User: The target is a phage head-tail connector protein from Bacillota.

Target sequence: MLSLDTVKEFLRIDHNEEDGYLSVLLLLAKELCENYLRISPLDDEKECIRQAQLLVISHFYERRDGTPVPSAVYRLLDAYRNEVF

Starting nanobody, numbered sequentially: QVKLEESGGGLVQAGGSLRLSCAASGRYSSISAMGWFRQTPGKERELVAAIFPKRGEIHYADSVKGRFTISRDNAKSTVYLQMNSLKPEDTAVYYCAAISLELPANYWGPGTQVTVSS

The two are predicted to dock like this:
């Protein structure tokens, strides 16, 4: 399971003031990846799945103007799908 | 593209109430989460309340539980924040935000000032 501490390390956040927001982003990143792969629960031990979630969270955290999630997320998820199926 | 517009902010005395509204317009066929955030000078944005329409979940910051209520009008694509028993500590700029996982993208409104006088 991707942890809040891991997310904060990835984003280089050293405070707790945004923990509520980051928890929302973590939930949504998980849902985005599950929806794309059509899997529930996610295989959170796979690095490509962990990285895809971190990229989604980072994107939503940094961009608040409607900029779409980068294609790298889907390339990571596609790599997982091709490897497993 | 989604545009968010907040309304209902203003000046109120401690113990009073305000109701914030956030209307979403544009391509709004599927919103996965909507919520309210607040920011005071010198601090990061704090999540106040979030609603997840498909999941049916509602989340509140501990500091507002029992005093604030988030709700949503599905027919009007509007989210509300009812703020009761307001305290001076609630003084902040309040932002509405929405995330669509279908686009997928994150949108924020311009914010509305809430000032609670003692």

Reply: All structures and binding effects here come from computation, not measurement.

User: Would isoleucine in place of the binder's Phe52, glycine in place of Ala105 and serine in place of Asn106 tighten or loosen the grip?

Reply: Neither, by prediction, so the starting design remains the current lead. In CDR2, Ile52 keeps target Val24 but loses Leu27 and Leu28. In CDR3, Gly105 only grazes the target, while Ser106 trades hydrogen bonds to target Tyr21 and the Phe60 backbone for the Arg63 backbone. New packing of binder Leu47 on Tyr21 may compensate.

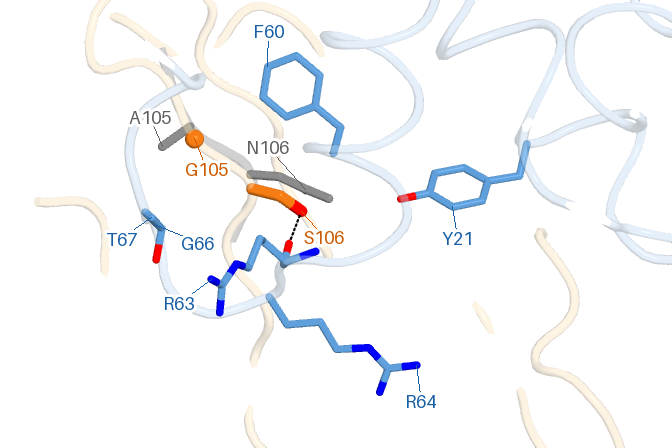
Ser106 and Gly105 near target Tyr21, Phe60 and Gly66, with old side chains gray, new ones orange and target residues blue. Here and below, any dashes link polar atoms that lie close in one sampled model; the text goes by what most predictions agree on, which may be fewer bonds.

User: Which binds more tightly, the current lead or a variant with tryptophan in place of Phe52 and asparagine in place of Leu101?

Reply: The lead, by a wide predicted margin. The variant has no reliable pose. Leu101, in CDR3, normally lies against target Leu28, Glu31, Leu32 and Phe60. Polar asparagine may suit that largely oily patch poorly, or tryptophan may be too bulky.

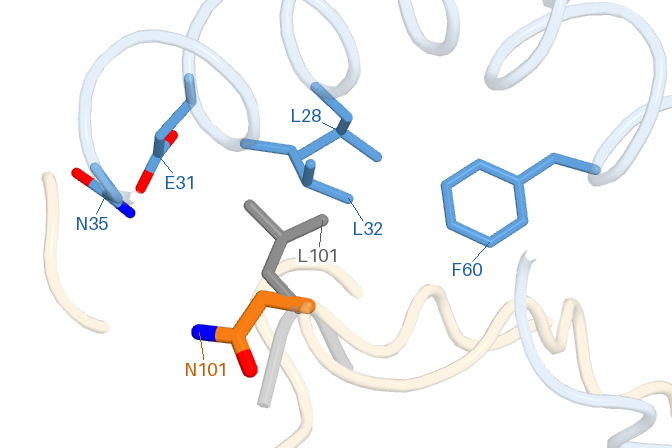
Asn101 overlaid on the lead's pose, near target Leu28, Leu32 and Phe60.

User: Will isoleucine in place of Ser32, leucine in place of Ala50 and leucine in place of Glu57 engage the target more strongly?

Reply: No, less strongly, the predictions say. The original residues, in CDR1 and CDR2, just brush target Leu28, Val24 and Leu27, respectively. With no dependable pose for the variant, contacts cannot explain the loss.

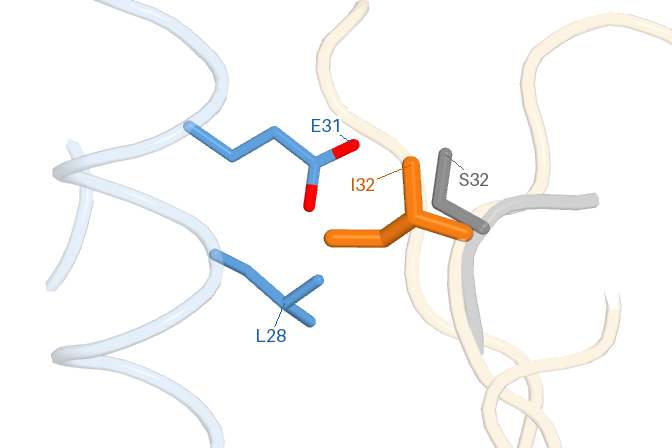
Ile32 overlaid on the lead's pose, near target Leu28 and Glu31.

User: Tell me whether phenylalanine in place of Ile99, with arginine in place of Leu101, affects binding.

Reply: It doesn't appear to in the model, so the lead stays. Phe99, in CDR3, keeps target Leu28 but loses Phe60, and Arg101 leaves the hydrophobic patch for Glu31 and Asn35. The pose shifts and binder Ser32 gains a hydrogen bond to Glu31, perhaps offsetting the lost packing.

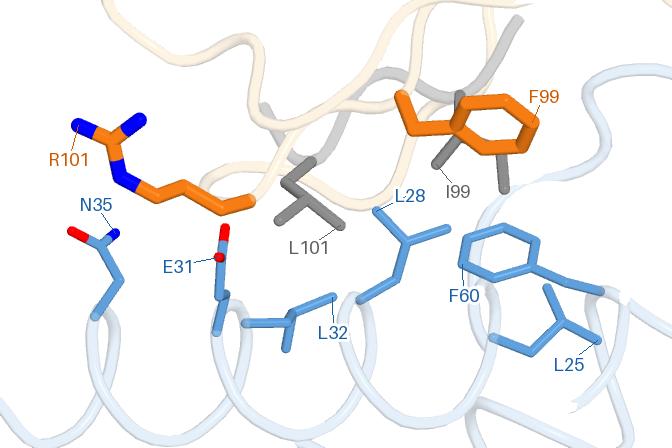
Arg101 and Phe99 near target Leu28, Glu31, Asn35 and Phe60.

User: Does lysine in place of Glu57, with phenylalanine in place of Leu101, do anything to binding?

Reply: Yes, it is predicted to weaken it, and no trustworthy pose emerges. A rigid ring may fit poorly where leucine met target Leu32 and Phe60, but the charge reversal beside Leu27 could also contribute.

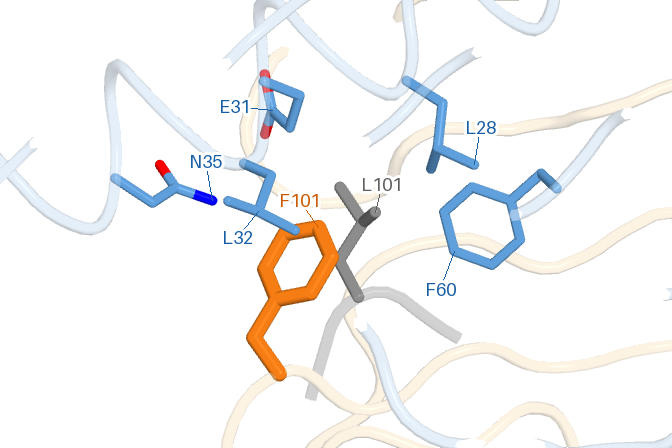
Phe101 near target Leu28, Leu32 and Phe60.

User: Would asparagine in place of Ser32, isoleucine in place of Leu101 and serine in place of Pro104 tighten or loosen the grip?

Reply: Tighten it greatly, by prediction, making this the current lead. Asn32 hydrogen-bonds to target Glu31 and packs against Leu28. Ser104, in CDR3, gives up proline's packing on target Leu32 and Val69 but adds hydrogen bonds to His59 and the Thr67 backbone. Ile101 keeps only Leu28 and Leu32. The polar contacts plausibly drive the gain, though no substitution is isolated.

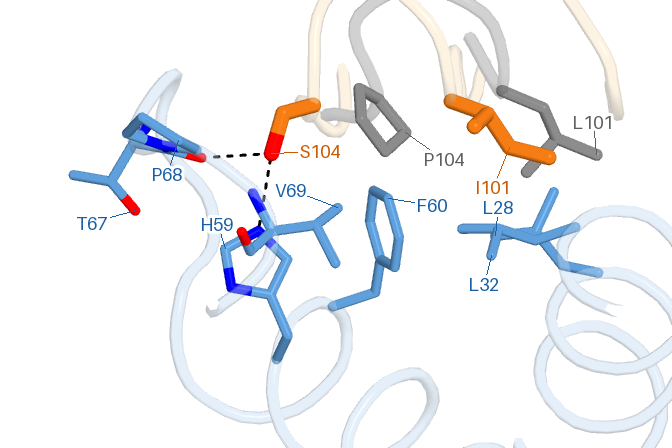
Ser104 and Ile101 near target Leu32, His59, Thr67 and Val69.

User: Which binds more tightly, that lead or a variant with leucine back in place of Ile101?

Reply: The leucine variant, as modelled, and it becomes the current lead. Leu101 regains target Glu31 and Phe60, while binder Ala33 and Phe52 take over the packing on Leu28. Branching farther from the backbone probably helps leucine reach across this patch.

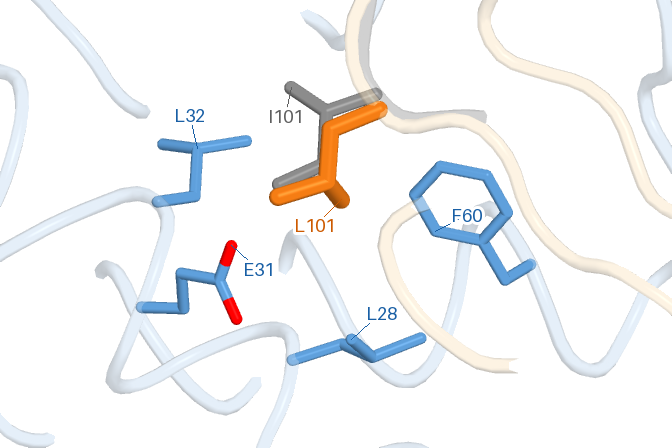
Leu101 near target Leu28, Glu31, Leu32 and Phe60.

User: Will leucine in place of Ile99 engage the target more strongly?

Reply: No, predicted binding is weaker. Leu99 holds target Leu28 but loses Phe60, and binder Ala33 slips off Leu28. The two side chains are similarly hydrophobic, so shape is the likely difference.

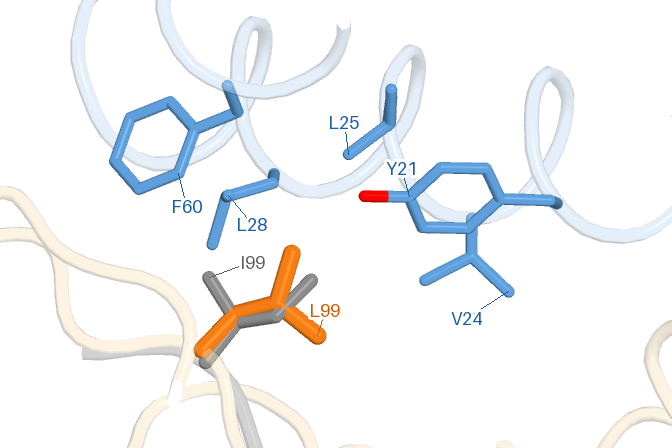
Leu99 near target Leu28 and Phe60.

User: Tell me whether leucine in place of Phe52, with asparagine in place of Ser104, affects binding.

Reply: It seems to: computed binding weakens sharply. Leu52 keeps phenylalanine's partners. Asn104 loses hydrogen bonds to target His59, Gly66 and Thr67, settling against Pro68 and Val69 and bonding to Tyr74. That suggests asparagine is too large for serine's spot, although Leu52 may share the blame.

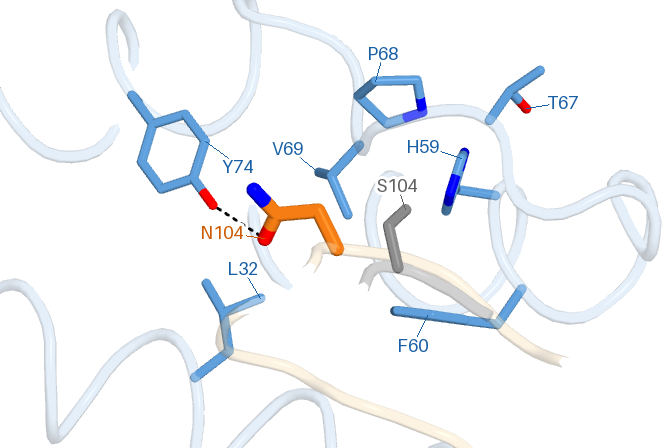
Asn104 near target His59, Pro68, Val69 and Tyr74.

User: Do lysine in place of Asn32, glutamine in place of Glu57 and tyrosine in place of Asn106 do anything to binding?

Reply: Yes, they greatly weaken it in the prediction, leaving no credible pose. The variant removes the amides that bonded to target Glu31, Tyr21 and the Phe60 backbone. Tyrosine may also crowd the site.

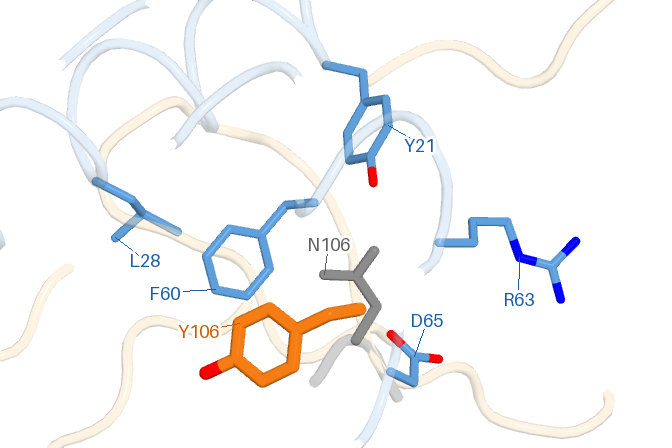
Tyr106 overlaid on the lead's pose, near target Tyr21, Phe60 and Asp65.

User: Would isoleucine in place of Leu103, with lysine in place of Ser104, tighten or loosen the grip?

Reply: Loosen it considerably, by prediction, with the pose left uncertain. Leu103 only skims target Gly66, so the likelier cause is a long, charged lysine where serine nestled beside His59 and Thr67.

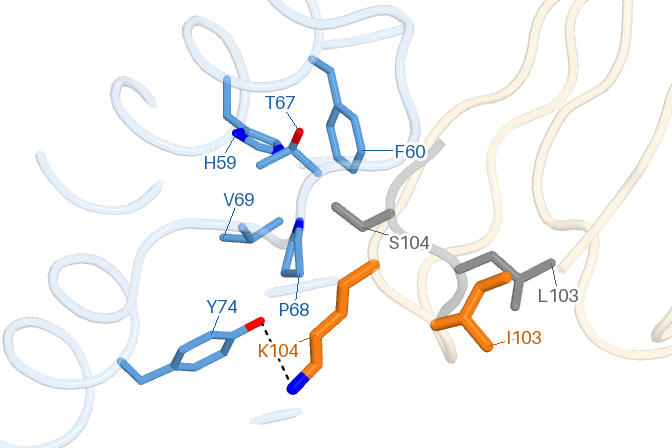
Lys104 and Ile103 near target His59, Thr67 and Pro68.

User: Which binds more tightly, the current lead or a variant with lysine in place of Arg55 and threonine in place of Asn106?

Reply: The lead is expected to. Lys55, in CDR2, loses arginine's salt bridge to target Glu34 yet stays near the like-charged Lys30. Thr106 still bonds to Tyr21 but not to Phe60 or Asp65, and binder Ser104 lets go of His59 and Thr67. Either substitution could be responsible.

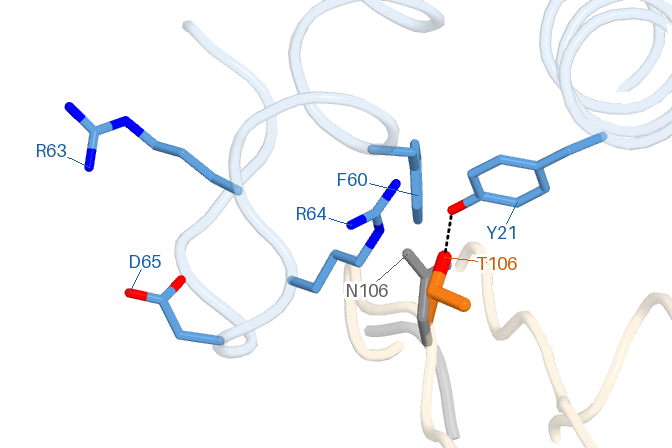
Thr106 near target Tyr21, Phe60 and Asp65.

User: Will isoleucine in place of Glu57, with phenylalanine in place of both Leu101 and Ala105, engage the target more strongly?

Reply: No, far less strongly in the model, and no pose is convincing. Leucine's packing is replaced, and a large ring takes over from a methyl group against target Asp65. Crowding is plausible, but its source is unclear.

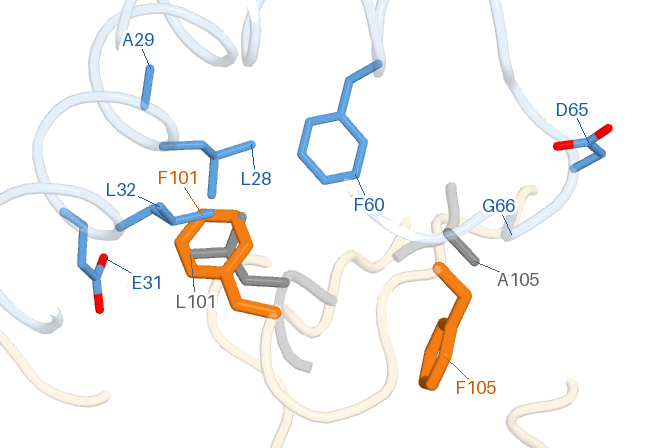
Phe101 and Phe105 near target Leu32, Phe60 and Asp65.

User: Tell me whether serine in place of Ala105 affects binding.

Reply: It doesn't appear to, by prediction, so the lead is unchanged. Ser105 still rests on target Asp65 and adds a hydrogen bond to the Gly66 backbone, which may merely repay the cost of shedding water.

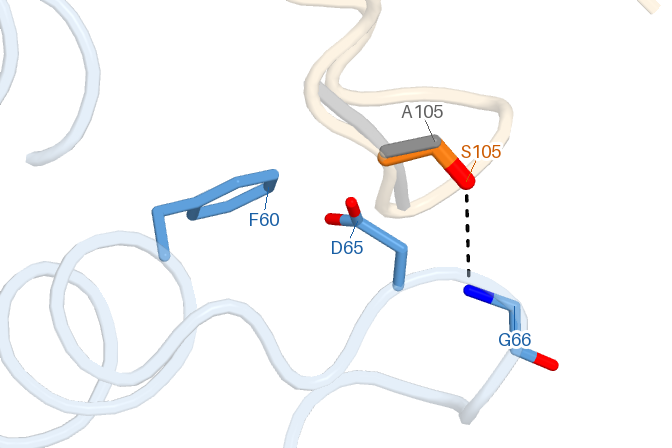
Ser105 near target Asp65 and Gly66.

User: Does alanine in place of Ser104, together with serine in place of Ala105, do anything to binding?

Reply: Yes, it strengthens predicted binding, and this becomes the current lead. Ala104 gives up bonds to target Gly66 and Thr67, but packs against His59 and Pro68 and bonds to His59 through its backbone. Ser105 again bonds to Gly66. Since Ser105 alone was neutral, alanine seems to make the difference, at least alongside it.

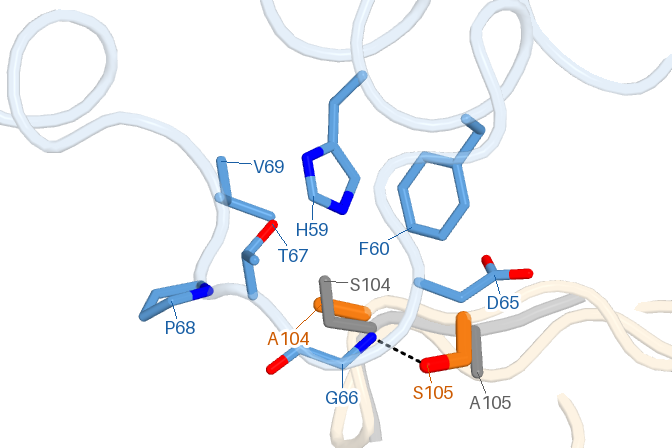
Ala104 and Ser105 near target His59, Gly66 and Pro68.

User: Would lysine in place of Glu57, serine in place of Ala104 and threonine in place of Asn106 tighten or loosen the grip?

Reply: Loosen it, the predictions indicate. Lys57 gains packing on target Leu27, but Ser104 no longer packs against His59. Thr106 keeps only its backbone bond to Asp65, losing Tyr21, Phe60 and Arg63. Those losses probably outweigh the gain.

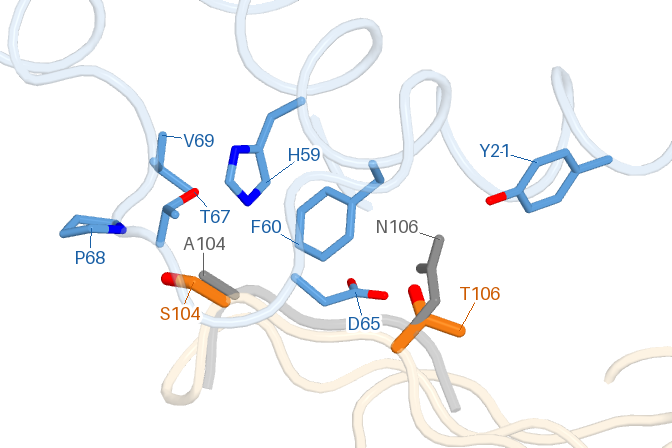
Ser104 and Thr106 near target Tyr21, His59, Phe60 and Asp65.

User: Which design is best overall, and what does this target want?

Reply: The best carries Asn32, Ala104 and Ser105, and is predicted to bind far better than the start, with a confidently modelled interface.

Its sequence: QVKLEESGGGLVQAGGSLRLSCAASGRYSSINAMGWFRQTPGKERELVAAIFPKRGEIHYADSVKGRFTISRDNAKSTVYLQMNSLKPEDTAVYYCAAISLELASNYWGPGTQVTVSS

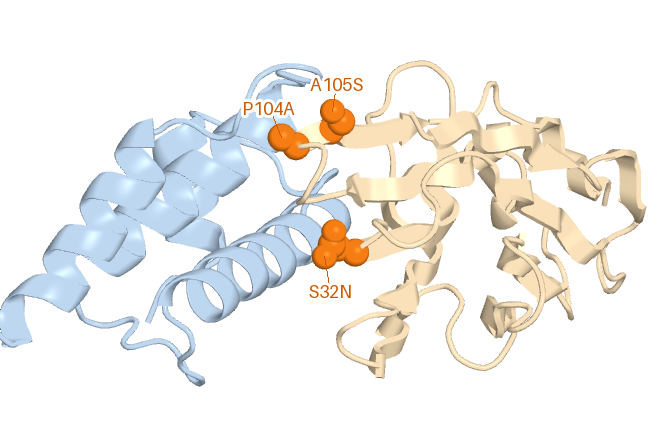
The final complex, target pale blue and binder pale orange, with side chains changed from the start as orange spheres.

The predictions favor hydrophobic cover for the target's helical face: binder Phe52 on Val24, Leu27 and Leu28, with Ile99 and Leu101 reaching Leu28 and Phe60. Framework Phe37 and Trp108 rest on target Tyr21. Shape matters, since isoleucine beats leucine at 99 and the reverse holds at 101.

Beside target His59 and the following loop, they favor small residues: alanine at binder 104, and alanine or serine at 105. Polar links complete the interface, from binder Asn106 to target Tyr21 and the Phe60 backbone, Asn32 to Glu31, and Arg55 to Glu34.

They discourage larger residues at 104, phenylalanine at 101 or 105, and threonine or tyrosine at 106, though these appear only in combination with other substitutions.